Q: What is the target, and where does the binder sit on it?

A: It is archease from Calditrichota. The site combines a helix face with a neighbouring exposed strand, and the design is a 77-residue minibinder. All structures and binding effects here are computed, not measured in a laboratory.

Q: The target sequence is: MFKIISHTADIGIEVEAVDWEQLFKEAARGWKALVFEDSSIQGKENKPVNLEAQTVEELLVDWLNELNYFLTVHFWVFDKVLNLRISQTGEKGWKLQAEVSGEPYNQDRHYIYFDIKAVTFHQLQIRYDNGKLKTRIFFDI

The starting binder is: MIIPINSEEFERFRREGMSKFRREFEERLRSKGFEVIGYAQSIRRFPNYVSLFFQFYLRVNGEESYIDVELVYDENQ

Structure prediction before any mutation:
Amino acid sequence: MFKIISHTADIGIEVEAVDWEQLFKEAARGWKALVFEDSSIQGKENKPVNLEAQTVEELLVDWLNELNYFLTVHFWVFDKVLNLRISQTGEKGWKLQAEVSGEPYNQDRHYIYFDIKAVTFHQLQIRYDNGKLKTRIFFDI
Amino acid sequence: MIIPINSEEFERFRREGMSKFRREFEERLRSKGFEVIGYAQSIRRFPNYVSLFFQFYLRVNGEESYIDVELVYDENQ
């Protein structure tokens, strides 16, 4: 579950899910909905994503930054998460392993509604509330 | 602050993740007495370079402030 939220001159998403993998999938869906809304994205190519961080919050920021990086550096548009695993070795060994689908940017089908300049970590905290993981993520535009 | 980097440094940041550099720089700010309360990060392509960008949010004497750090990779060098 995600929801687009507004904060001052920034925009963000509010995400909730029953576990880590679903939280990261919903965050990716929220990012895509912000940037592309209902653009027609036909994910015929796959890309691996492998990330490590010392906290799960940092991993989440790195995850969304990677999707934004595909767009801004490689002109590749994320469509769907095909599989995603979050694991932790020790206190600070958070890892993400995923495969995502997407396609090269196509100016006739892909509208960019927000130019996300950065993914922010400000007051970012993933909390448990009523049996669900919840967080808010903001982006600079 | 703008820091030029070469292709080996860029590939290292991509391999190790931006979080390692961010955390190391954050520790330097704290060692100098700054209170780091957040950050933003991005990787973006511009016509002549790729930018690895960090903005660190600080609290200084009860007021919020920030420091920008941009690592710049010129693909044409």

How do they meet?

A: The binder's second strand pairs with the backbone of target Val119 and Phe121. Its first two helices face target Glu58, Asp62, Glu66 and Tyr69. Each variant is compared with the parent sequence, meaning the best design so far.

Q: What does Y39K do, in the binder's second strand?

A: It is predicted to be advantageous and enters the parent sequence. Like tyrosine, Lys39 lies against target Phe121 and shares a backbone hydrogen bond with it. Elsewhere, binder Phe10 gains contact with target Tyr69, while binder Arg44 loses its salt bridge to target Asp115. These mixed shifts do not clearly explain the gain.

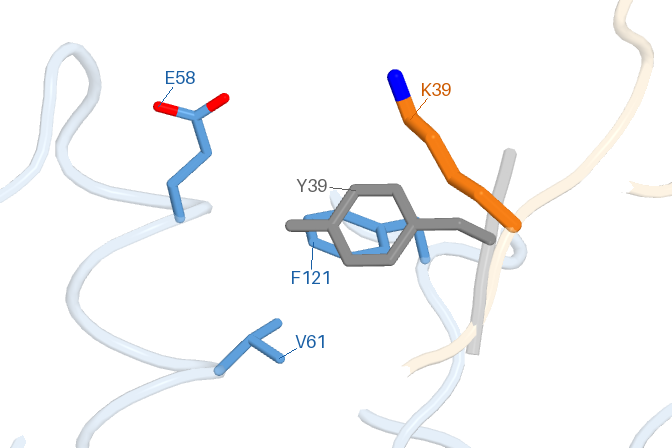
Y39K near target Glu58, Val61 and Phe121, with the old side chain gray, the new one orange and target residues blue. Here and below, any dashes link polar atoms that lie close in one sampled model; the text counts only contacts that most of the models share.

Q: What about K39H at the same position?

A: Predicted affinity falls sharply, so Lys39 stays. The model cannot place this variant reliably, leaving its contacts unknown. Histidine may fit against target Phe121 less well than the longer lysine or tyrosine.

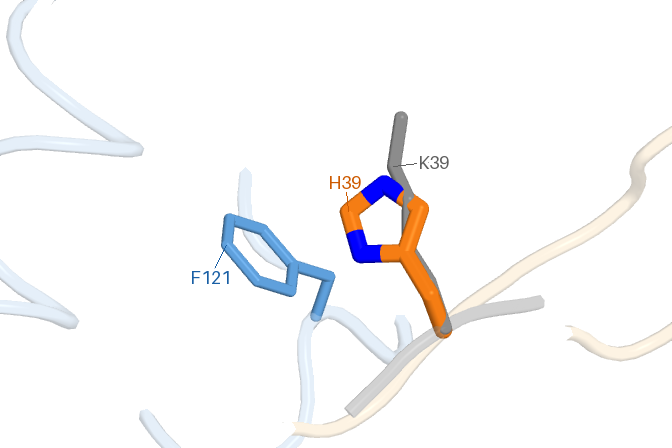
K39H beside target Phe121.

Q: Further along that strand, how does R45H fare?

A: It is less likely to bind, by the model. Binder Arg45 rests on target Val73 and hydrogen-bonds to its backbone. No dependable arrangement emerges with histidine, which may lack the reach for that bond.

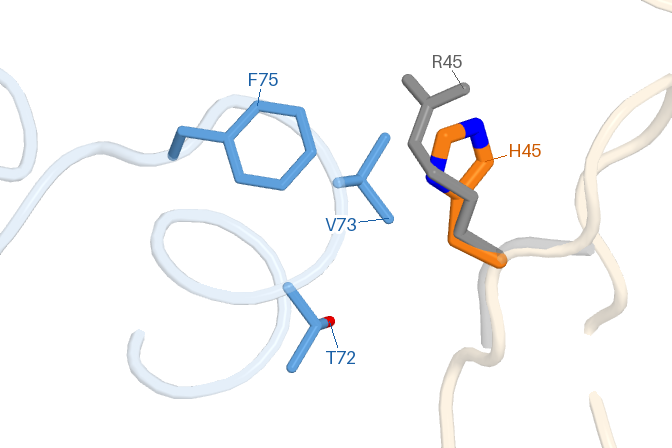
R45H near target Thr72, Val73 and Phe75.

Q: And R45Y?

A: This is predicted to be very damaging, and Arg45 remains. The binder's placement becomes uncertain. A rigid ring probably cannot reproduce the way flexible arginine both touches target Val73 and bonds to its backbone.

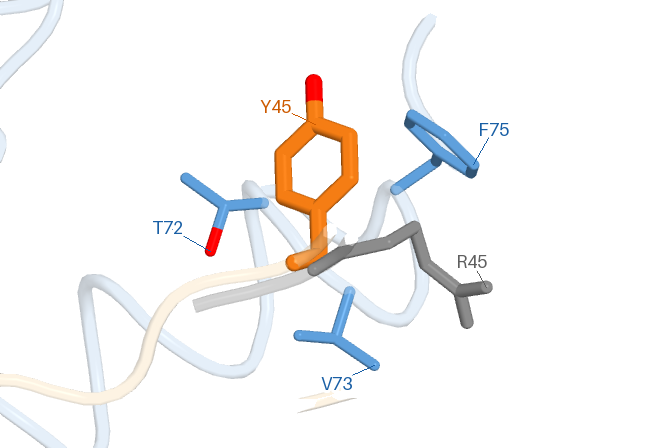
R45Y with target Thr72, Val73 and Phe75.

Q: What happens with R14K, in the first helix?

A: Predicted affinity falls. Binder Arg14 forms a salt bridge with target Glu66 and leans on target Tyr69, whereas the lysine variant has no trustworthy pose. Positive charge alone appears insufficient here.

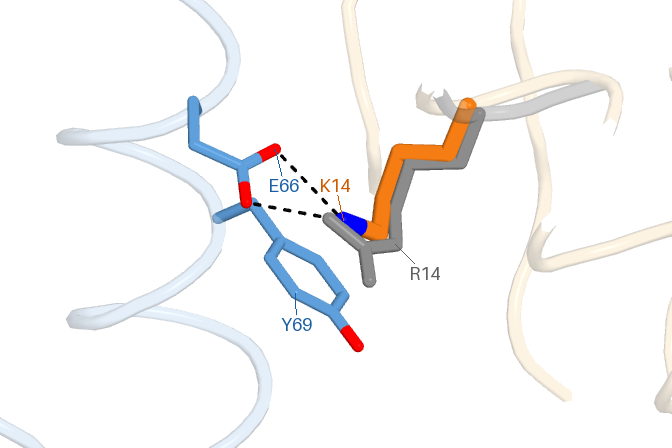
R14K near target Glu66 and Tyr69.

Q: How about A40I, in the second strand?

A: The model makes it far less likely to bind. Binder Ala40 sits against target Thr120, between the binder residues that pair with the target's backbone. Bulky, branched isoleucine may crowd that pairing, though there is no reliable structure to confirm it.

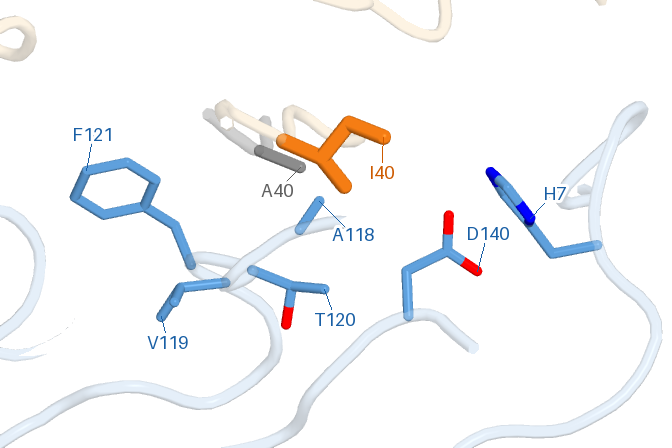
A40I among target residues including Ala118, Thr120 and Asp140.

Q: Back in the first helix, what does R14V do?

A: Predicted affinity drops steeply, and the binding geometry is unresolved. Valine cannot replace arginine's salt bridge to target Glu66, and may be too short to cover target Tyr69.

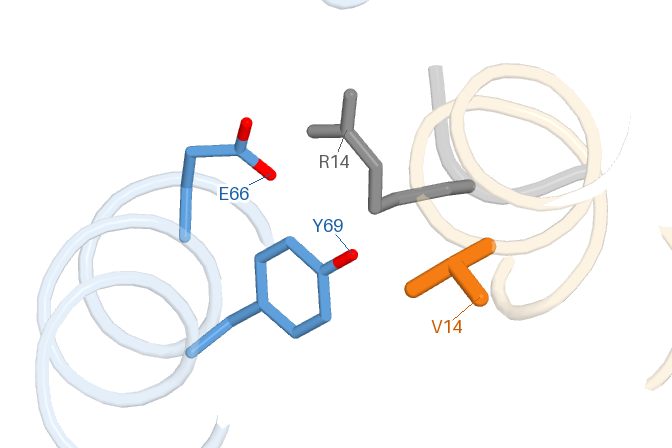
R14V beside target Glu66 and Tyr69.

Q: What about R23I+Y57I, in the second helix and third strand?

A: The pair is predicted to be severely damaging, with no convincing placement. Binder Arg23 hydrogen-bonds to target Gln54 and forms a salt bridge with target Glu58, neither of which an isoleucine side chain can do. Binder Tyr57 has no consistent contact in the parent sequence, so R23I is the likelier cause, but it is not isolated.

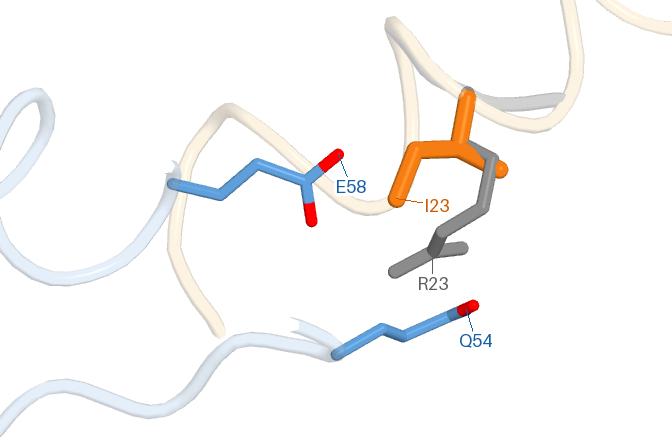
R23I near target Gln54 and Glu58.

Q: How does S42Y turn out, in the second strand?

A: It is predicted to be damaging. Binder Ser42 hydrogen-bonds to the backbone of target Lys117 and touches target Ala118. Tyrosine touches both but loses the bond, and binder Gln41 loses its hydrogen bonds to target Asn65. The ring may disturb the strand's seating.

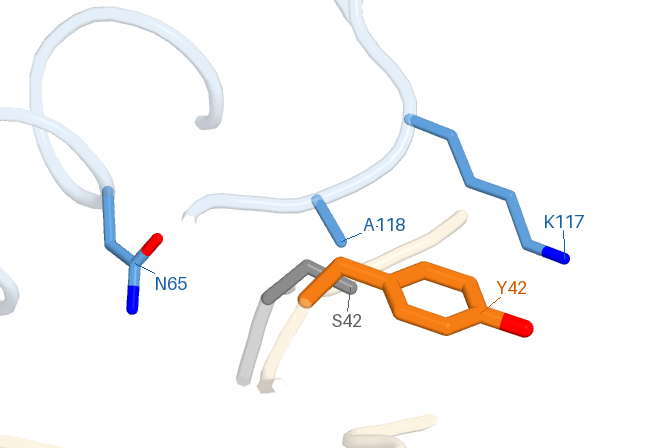
S42Y with target Asn65, Lys117 and Ala118.

Q: And Q41H next door?

A: Binding becomes much less likely, by the model. Binder Gln41 nestles against target Val61 and Phe121, hydrogen-bonds to target Asp62 and Asn65, and pairs with the backbone of target Val119. Histidine yields no credible complex, perhaps because its ring cannot span this network.

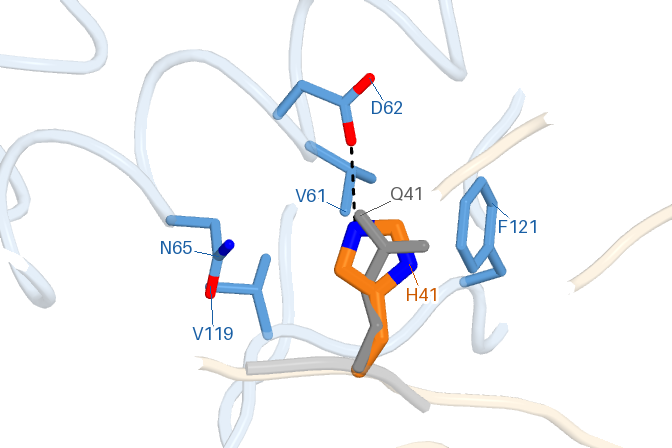
Q41H among target Val61, Asp62, Asn65, Val119 and Phe121.

Q: What comes of E11L+R22P, in the first and second helices?

A: Predicted affinity falls. Binder Glu11 only grazes target Tyr69, while binder Arg22 forms a salt bridge with target Glu58 and contacts target Phe121. Neither replacement holds a steady contact. Proline can also disrupt a helix, though the two effects cannot be separated.

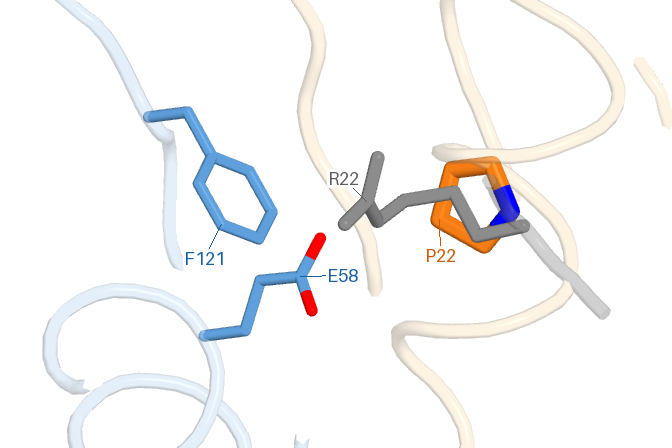
R22P near target Glu58 and Phe121.

Q: What does Y57A do, in the third strand?

A: It is predicted to be tolerated, but is not carried forward. Neither tyrosine nor alanine consistently touches the target here, which fits the lack of change.

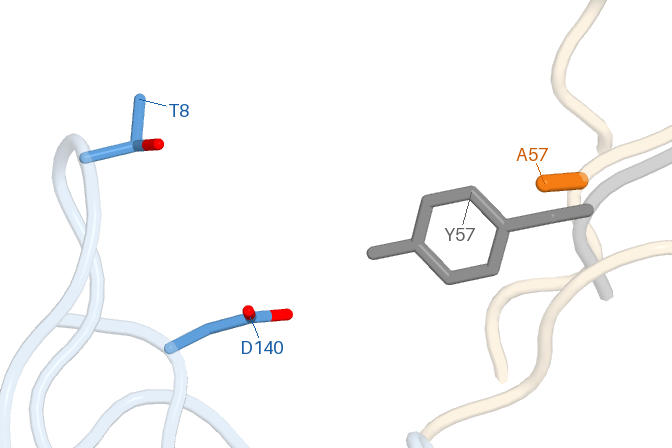
Y57A with target Thr8 and Asp140.

Q: How about F13I+S42G, in the first helix and second strand?

A: Predicted affinity rises greatly, and both mutations join the parent sequence. Binder position 13 has no stable target contact before or after. Gly42 gives up serine's hydrogen bond and only brushes target Asn65, Lys117 and Ala118. Meanwhile, binder Phe53 gains packing against target Ala118, and binder Arg45 against target Thr72. Removing the side chain may let the surfaces settle together, consistent with the loss for bulky tyrosine, but F13I could also contribute.

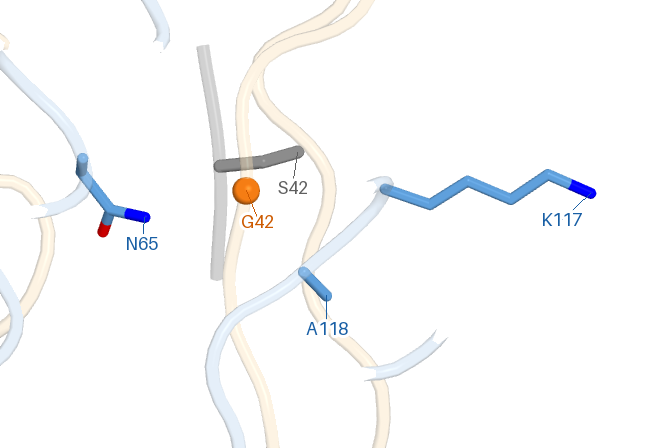
S42G near target Asn65, Lys117 and Ala118.

Q: From there, what does E11L+R45E do?

A: The variant is less likely to bind, by the model. Binder Leu11 loses the faint contact with target Tyr69. Binder Glu45 touches target Val73, but lacks arginine's bond to that backbone and its packing against target Thr72 and Phe75. Glutamate cannot donate a hydrogen bond to a carbonyl, a plausible cause, although E11L may share the blame.

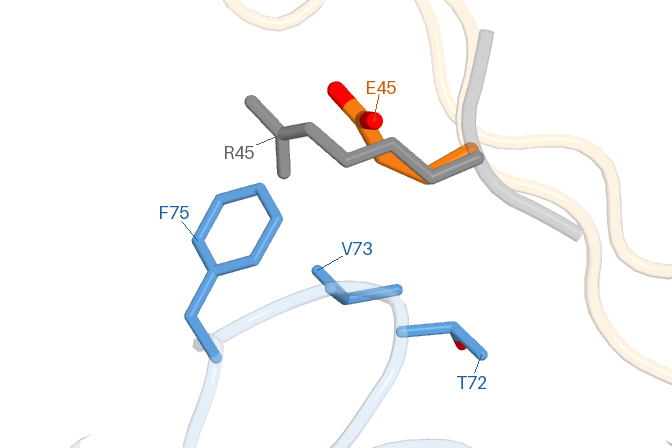
R45E beside target Thr72, Val73 and Phe75.

Q: And I37L, in the second strand?

A: Predicted affinity is essentially unchanged, so Ile37 stays. Neither of these similar hydrophobic residues keeps a contact with the target.

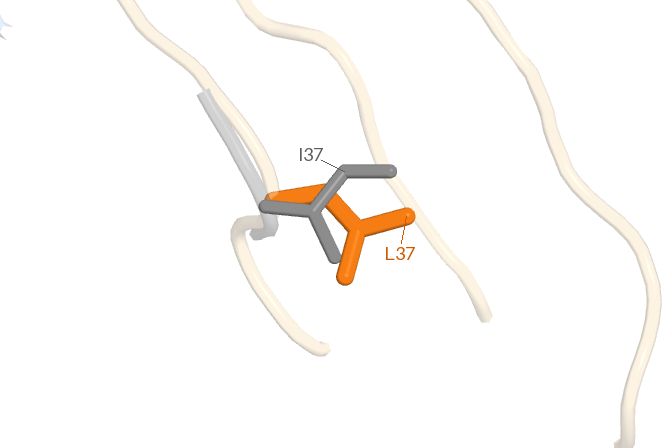
I37L, with no target residue close enough to draw.

Q: What about E16I, in the first helix?

A: It is predicted to be tolerated and is not adopted. Both side chains merely skim target Glu52. Binder Lys20 gains a salt bridge to that residue, with no evident net benefit.

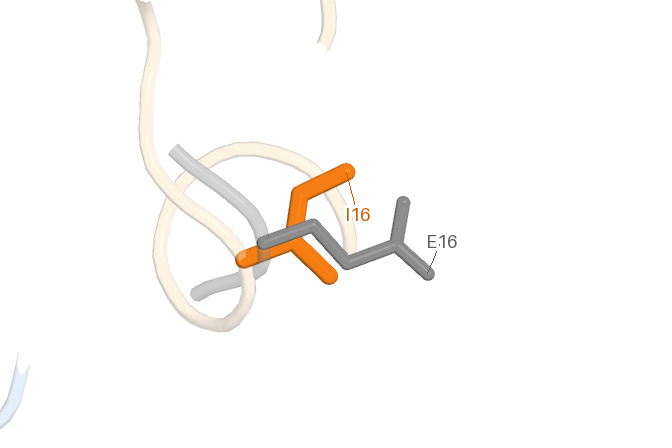
E16I, with no target residue within drawing range.

Q: How does K39T compare, in the second strand?

A: This mutation is predicted to be damaging. Threonine keeps the backbone hydrogen bond with target Phe121 but loses lysine's packing against it, again suggesting that side-chain length matters here.

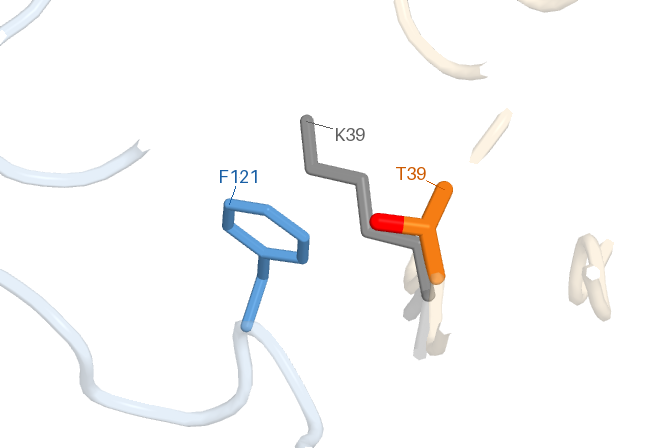
K39T beside target Phe121.

Q: What happens with Q41R?

A: The variant is about as likely to bind, by the model, and Gln41 is retained. Arginine preserves the backbone bonds to target Asn65 and Val119 and adds salt bridges to target Glu58 and Asp62. However, packing against target Val61 and the side-chain bond to Asn65 disappear, as do some contacts from binder Met18 and Ser19. The gains and losses may cancel.

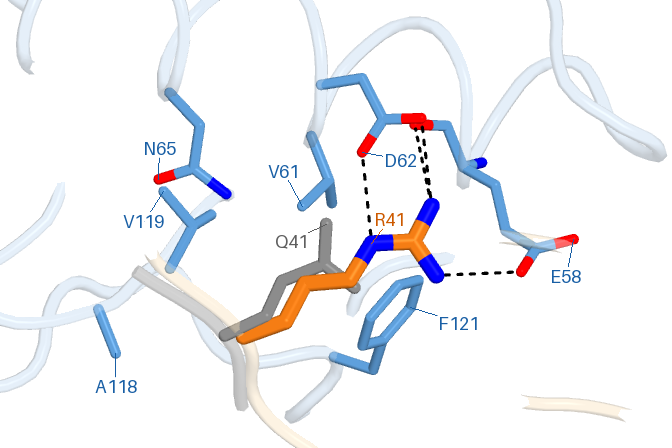
Q41R among target residues including Glu58, Val61, Asp62 and Asn65.

Q: And R14H, in the first helix?

A: Predicted affinity rises, and the mutation is kept. His14 replaces the salt bridge to target Glu66 with a hydrogen bond and still rests on target Tyr69. Binder Phe10 now reaches target Val73 as binder Val50 leaves it, and binder Arg45 shifts its hydrogen bond to the backbone of target Thr72. Histidine and arginine both offer a flat, hydrogen-bonding group, which may suit this spot better than lysine or valine.

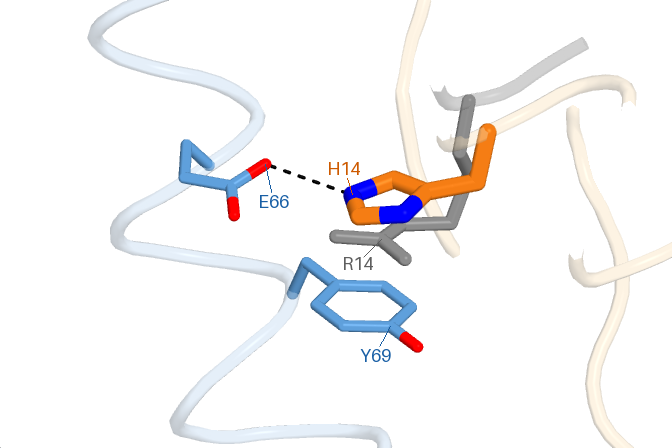
R14H with target Glu66 and Tyr69.

Q: Which design is best overall?

A: The one carrying F13I+R14H+Y39K+S42G. By the model, it is far more likely to bind than the starting design, and its interface is predicted with confidence.

Its sequence is: MIIPINSEEFERIHREGMSKFRREFEERLRSKGFEVIGKAQGIRRFPNYVSLFFQFYLRVNGEESYIDVELVYDENQ

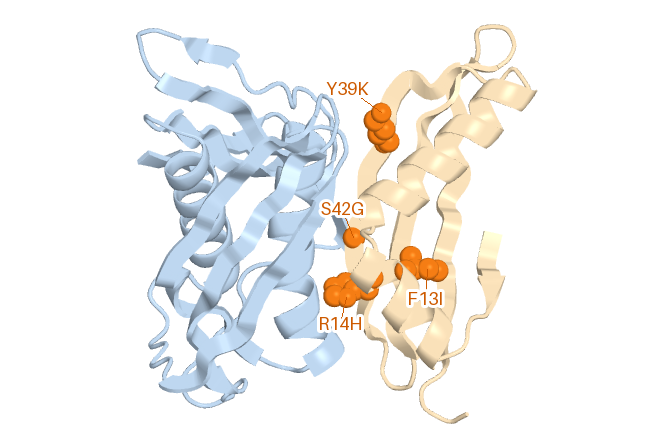
The final complex, with the target pale blue, the binder pale orange and side chains that differ from the start as orange spheres.

Q: What does this target want from a binder?

A: The predictions favor a strand paired with target Val119 and Phe121. Along that binder strand, they prefer lysine's long chain at 39, small alanine at 40, and flexible, polar glutamine or arginine at 41. Glycine at 42 is favored together with Ile13, and arginine at 45 reaches the target backbone around Thr72 and Val73.

In the binder's helices, they favor a flat, polar side chain at 14, especially histidine, facing target Glu66 and Tyr69. They also support keeping binder Arg22 and Arg23 beside target Glu58, although that evidence comes from paired mutations. Binder positions 16, 37 and 57 appear more permissive. The changes to avoid, by these predictions, are bulk at 40 or 42, histidine or threonine at 39, histidine at 41, lysine or valine at 14, and giving up the arginine at 45.